# Side-chain chemistry at a helical site on an ankyrin repeat domain

The site considered here, on an ankyrin repeat-containing domain from *Phytophthora cactorum*, posed a problem of mixed chemistry. Its helices presented nonpolar side chains beside polar and charged ones, so a binder had to cover the former while accommodating the latter. All structures and outcomes below were computed, and none was confirmed by experiment.

Target sequence: MDGAAAGNHLEVVKWFSAHRSGGCTTAAMDGAAANGHLEMAQWLHEHRVEGCTTAAMDAAGTNGHLDVVKWLHEHRSEGCTTAAMDGAAGSGAFEVLQWLHCNRTEGCSSEAMNYAAGAGLLKIIQWLHRYRH

Starting sequence of the 74-residue minibinder: NEEDEEEIERLKKDIKVLERILNSPDMQGEGDALTRKAIQRLLIKKKKELKRVRKRSGYSDDSTDTSKKKKKKS

Predicted starting complex, target first:
Amino acid sequence: MDGAAAGNHLEVVKWFSAHRSGGCTTAAMDGAAANGHLEMAQWLHEHRVEGCTTAAMDAAGTNGHLDVVKWLHEHRSEGCTTAAMDGAAGSGAFEVLQWLHCNRTEGCSSEAMNYAAGAGLLKIIQWLHRYRH
Amino acid sequence: NEEDEEEIERLKKDIKVLERILNSPDMQGEGDALTRKAIQRLLIKKKKELKRVRKRSGYSDDSTDTSKKKKKKS
């Protein structure tokens, strides 16, 4: 079930859930979130109890899936770590970076600037210097 | 040309920003060493590009085309 959820195979996930075969873990929602599969994450939320970890929002943020990040914020309680903002900064996901800054409290680490500088993302470098110092 | 002039100004602005950040007091800690190095590499890259664009712009500089002081010899 976890692999099918990460791959956005909703009919396969529904089949496994109905037959109670194959283990579902937090990796299902974490993987769906990481890959931007909002409907899958919503389905797992409504029909399963396993939930997710901070990896869901961290990876969704790193991969630029703002709709998933917002949904996790509003409907889940697991939250994120500094990896969400650090990853968004390094990946160029500027809208996600700004949203996390305004709506979450976990913040970023010094890796946010290191990653942004390593990727040559000047706009994000300037933003981090202004708003995260 | 105008494109080169705009790129030169953008590169100058980028360089100023990077130098300001690199020289900021909050960037001088021992924990900032990797970040300082990454910014330094980016700064070097921008300075090389500026030099390249200026050299290109100098070769196409109007100083040879717009020498208006002398008419063609009659």

Each variant was made from, and compared with, the best design so far, termed the parent. Substitutions always refer to the binder.

## The two binder helices

The first variant was I21Q+A38Q. In helix 1, I21 had rested against target I125 and H129, and in helix 2, A38 had met target A117. The pair was predicted to render the binder far less potent, and no reliable binding arrangement emerged. Polar amides may have suited these nonpolar contacts poorly, although their effects could not be separated.

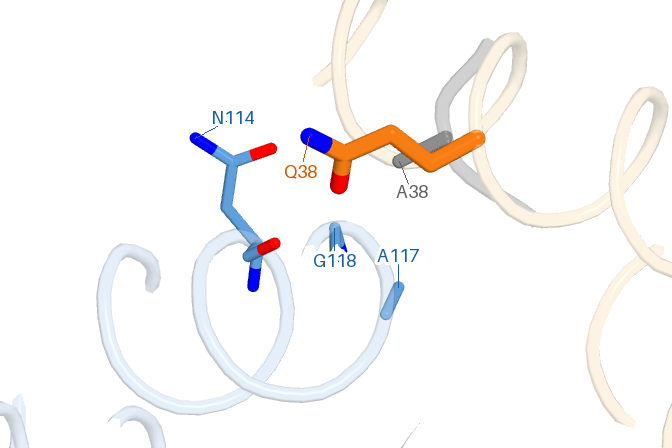
A38Q, laid onto the parent's pose near target N114, A117 and G118, with the old side chain gray, the new one orange and target residues blue. Throughout, dashed lines are the polar contacts of just the one model drawn; the description keeps to bonds found in a majority of the models.

In N1S+E5L+L34R, only L34 had reached the target, grazing N114. The combination was predicted to strengthen binding and became the parent. R34 formed a salt bridge with target E111, while S1 and L5 made no lasting contact. Binder I39 also gained target M113, whereas I21 lost I125 and A38 lost A117. The charge pair was the likeliest benefit, though it was not tested alone.

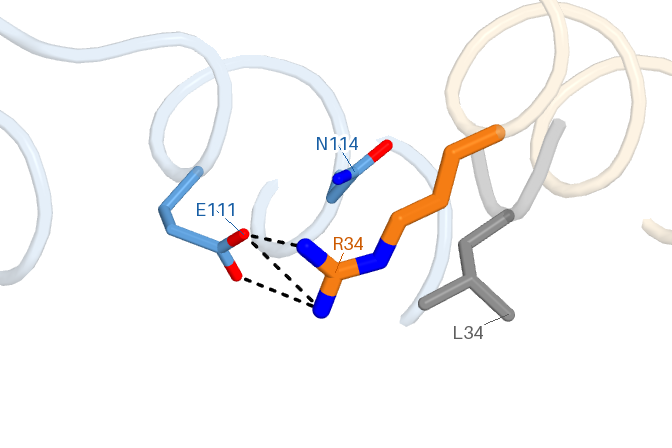
L34R beside target E111 and N114.

D26A+L42Y altered a loop residue lying against target H133 and a helix 2 leucine lying against target G120. Grafting it onto the parent greatly loosened the modelled grip, leaving no dependable pose. Glycine lets a partner approach the backbone closely, and tyrosine may have fitted badly there, but losing the aspartate could also have mattered.

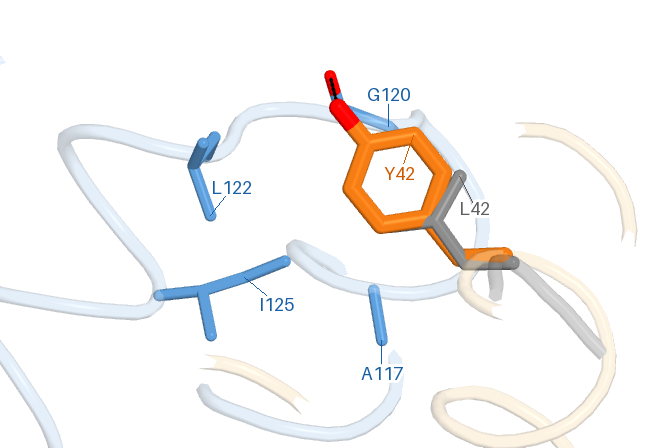
L42Y with target A117, G120, L122 and I125.

I21T+T35L+I39N changed I21, now against target Q126 and H129, and two residues touching target M113. This variant seemed, by prediction, to bind far less strongly than the parent. It could not be placed with confidence, perhaps because two hydrophobic isoleucines had become polar together.

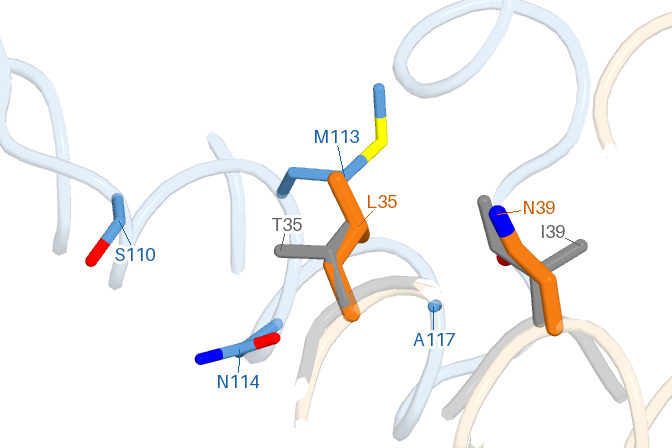
T35L and I39N, laid onto the parent's pose near target S110, M113, N114 and A117.

D14Y+V17A+T35Y replaced residues that had contacted target L122, Q126 and M113, respectively. The binder was rendered much less potent in the prediction, with no settled position on the target. Two added rings might have crowded the interface while alanine left a gap.

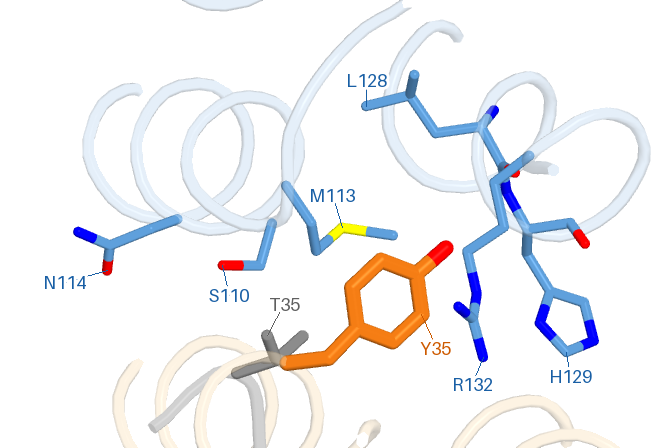
T35Y with target S110, M113, N114, L128, H129 and R132.

I21S+L42V shortened the side chains facing target Q126 and H129 on one side and G120 on the other. It was predicted to weaken binding sharply, and the complex was poorly defined. Reduced nonpolar coverage on both helices was a plausible cause.

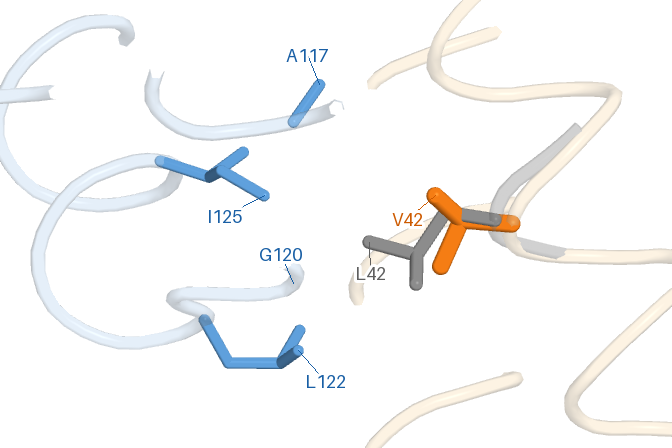
L42V, laid onto the parent's pose near target A117, G120, L122 and I125.

## The connecting loop and its flanking helices

Before S24P+R34N+T35Q, S24 had brushed target H129, R34 had paired with E111 and T35 had touched M113. Introducing the three loosened the computed grip. P24 made no lasting contact and N34 only skimmed target N114, while Q35 kept M113 and hydrogen-bonded to the backbone of target S110. That bond apparently did not offset the other changes, notably the lost salt bridge.

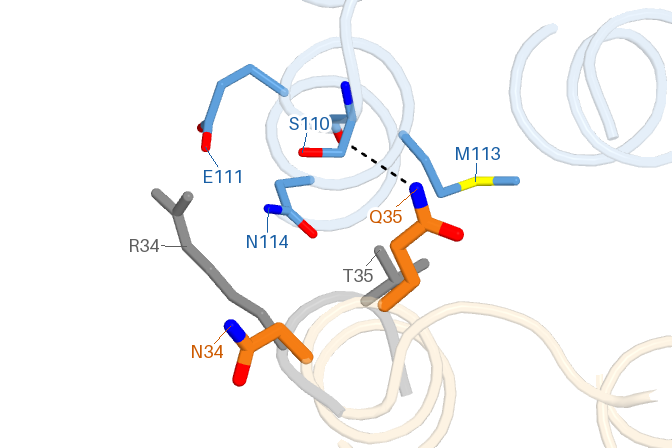
T35Q and R34N with target S110, E111, M113 and N114.

D14N+S24N altered the contact with target L122 and the light touch on target H129. The modelled variant appeared to bind much more weakly and adopted no trustworthy pose. The parent's contacts did not explain so large an effect from such mild changes.

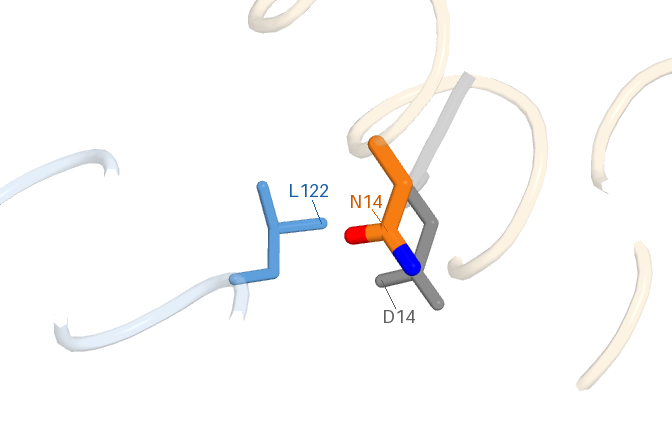
D14N beside target L122.

E9A removed a helix 1 charge that had no persistent target partner. It left the binder about as potent in the prediction and was not retained. A9 likewise stayed clear of the target, consistent with a position outside the interface.

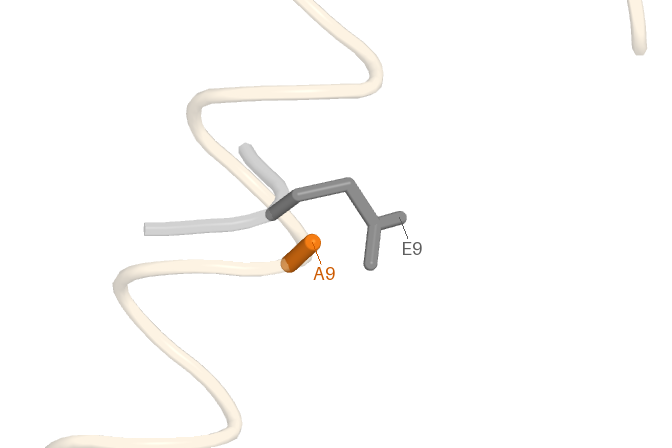
E9A, with no target residue near enough to be drawn.

S24H+R34Y placed rings where serine had grazed target H129 and arginine had paired with target E111. Binding was predicted to weaken greatly, and no convincing complex formed. Tyrosine could not supply arginine's positive charge, although the histidine may have contributed too.

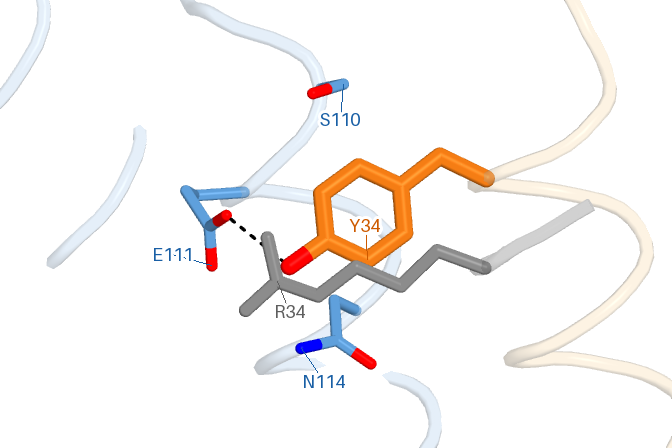
R34Y with target S110, E111 and N114.

I21L+M27E+R34Y changed the isoleucine against target Q126 and H129, a loop methionine brushing H129, and the arginine paired with E111. Added to the parent, it severely loosened the expected grip and left the pose uncertain. Loss of the charge pair was again a candidate cause, so the effect of leucine at 21 remained unknown.

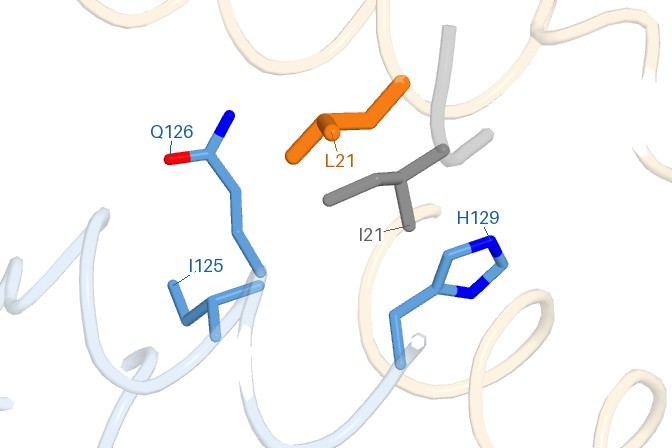
I21L with target I125, Q126 and H129.

## Helix 2 and the target surface around M113

T35N replaced only the threonine resting on target M113. This variant was predicted to bind more strongly and became the parent. N35 kept M113 and hydrogen-bonded to the backbone of target S110 and to N114, while binder I21 regained target I125. The short amide probably reached these polar partners without pushing the helices apart.

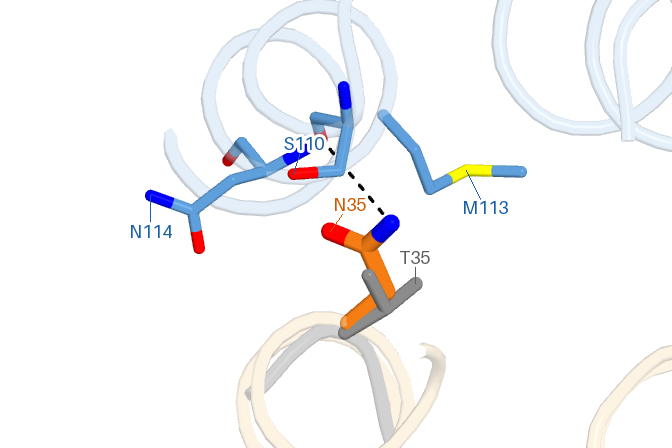
T35N with target S110, M113 and N114.

K48A trimmed a helix 2 lysine that had made no stable target contact. Predicted potency was essentially unchanged, and the parent was kept. A48 made no contact either, suggesting that this position contributed little.

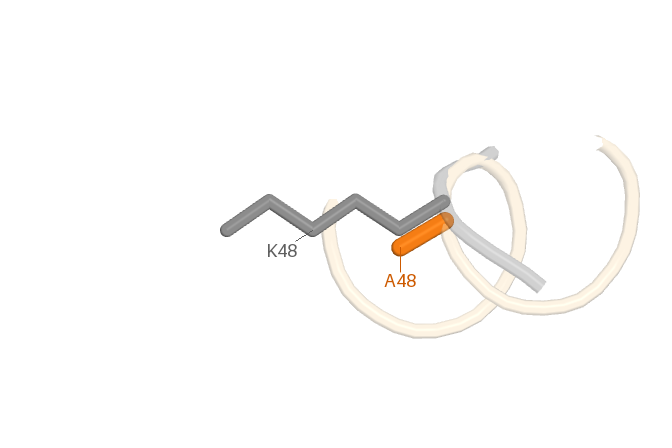
K48A, with no target residue close enough to be shown.

I21M+N35Y replaced the isoleucine against target I125 and H129 and the asparagine bonded to target S110 and N114. It was predicted to weaken binding drastically, with no credible placement. Tyrosine may have been too bulky at 35, though methionine's share was unresolved.

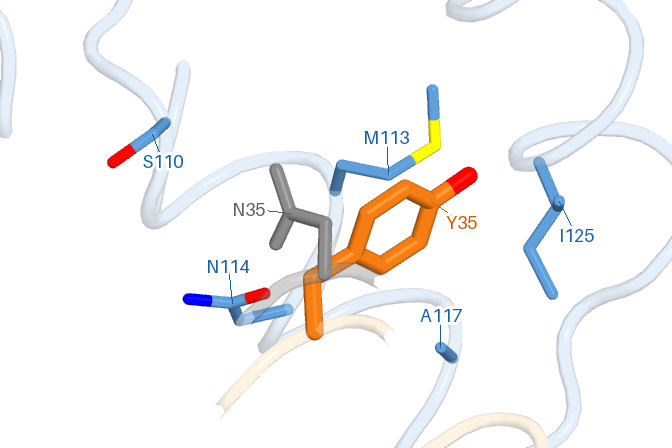
N35Y with target S110, M113, N114, A117 and I125.

N35H altered that asparagine alone, with its hydrogen bonds and its contact with target M113. The substitution greatly loosened the modelled grip. H35 still touched M113 and bonded to the S110 backbone, but the bond to N114 disappeared, and binder I21 and I39 lost target I125 and M113, respectively. The rigid ring probably disturbed the surrounding fit.

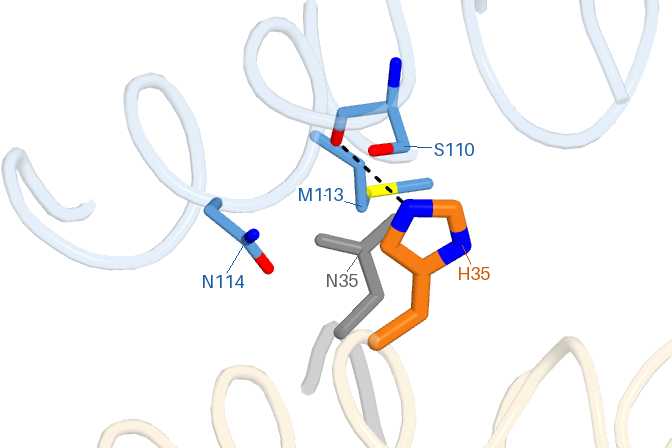
N35H with target S110, M113 and N114.

D26N+N35F changed an aspartate lightly touching target H129 and H133, together with the same hydrogen-bonding asparagine. The variant appeared far weaker in the calculations and had no well-defined pose. Phenylalanine's bulk and inability to make those bonds offered an explanation, although D26N could not be excluded.

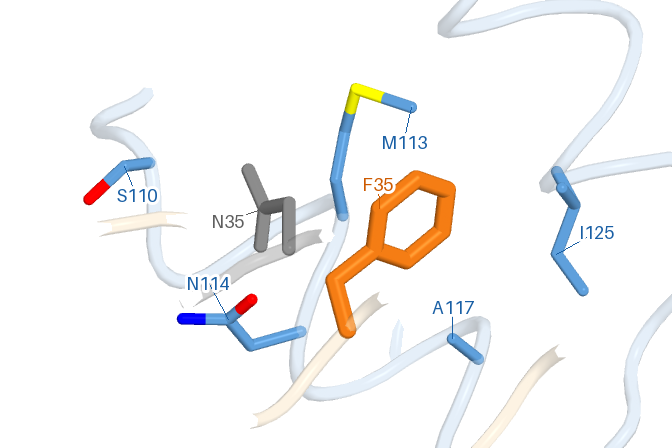
N35F with target S110, M113, N114, A117 and I125.

In K13Q+I39L, K13 had lacked a regular target partner and I39 had touched only target M113. The pair was predicted to render the binder more potent and was carried forward. Q13 remained out of contact, whereas L39 spanned target M113, A117 and I125, and binder L42 gained A117. Leucine, branching farther from the backbone, probably filled this nonpolar patch more fully, though it was not tested separately.

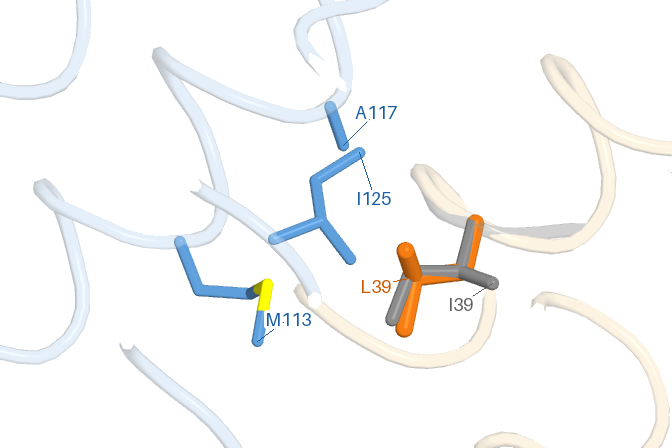
I39L with target M113, A117 and I125.

## Requirements of the site

The best design carried N1S+E5L+K13Q+L34R+T35N+I39L. It had a confidently modelled interface and was predicted to bind far better than the starting design.

Final sequence: SEEDLEEIERLKQDIKVLERILNSPDMQGEGDARNRKALQRLLIKKKKELKRVRKRSGYSDDSTDTSKKKKKKS

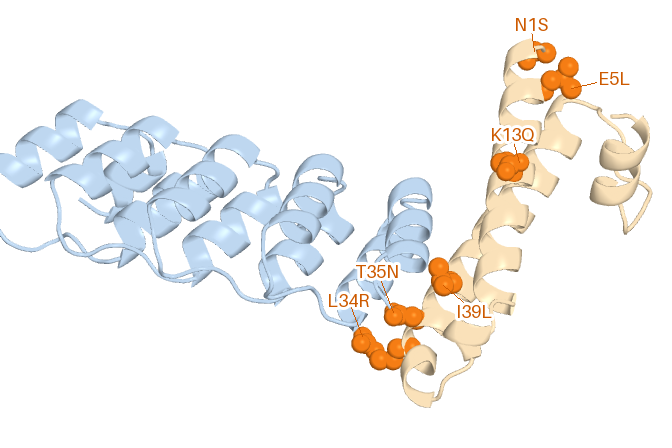
The final complex, with the target pale blue, the binder pale orange and side chains differing from the start as orange spheres.

The predictions favored an aliphatic core with matched polar edges. On helix 2, binder L39 and L42 covered target M113, A117, G120 and I125. On helix 1, D14, V17 and L18 lay against target L122, V17 also met Q126, and I21 met I125 and H129. Around this core, the preferred designs had arginine at 34 opposite target E111 and a compact amide at 35 bonding to target S110 and N114. Binder S24 and D26 hydrogen-bonded to target H129 in the final model.

The clearest thing to avoid was a ring at 35. Variants that replaced I21, L42 or R34, or altered D14 or the connecting loop, were also disfavored, although each carried several substitutions. Positions 9 and 48, away from the target, accepted alanine with little predicted effect.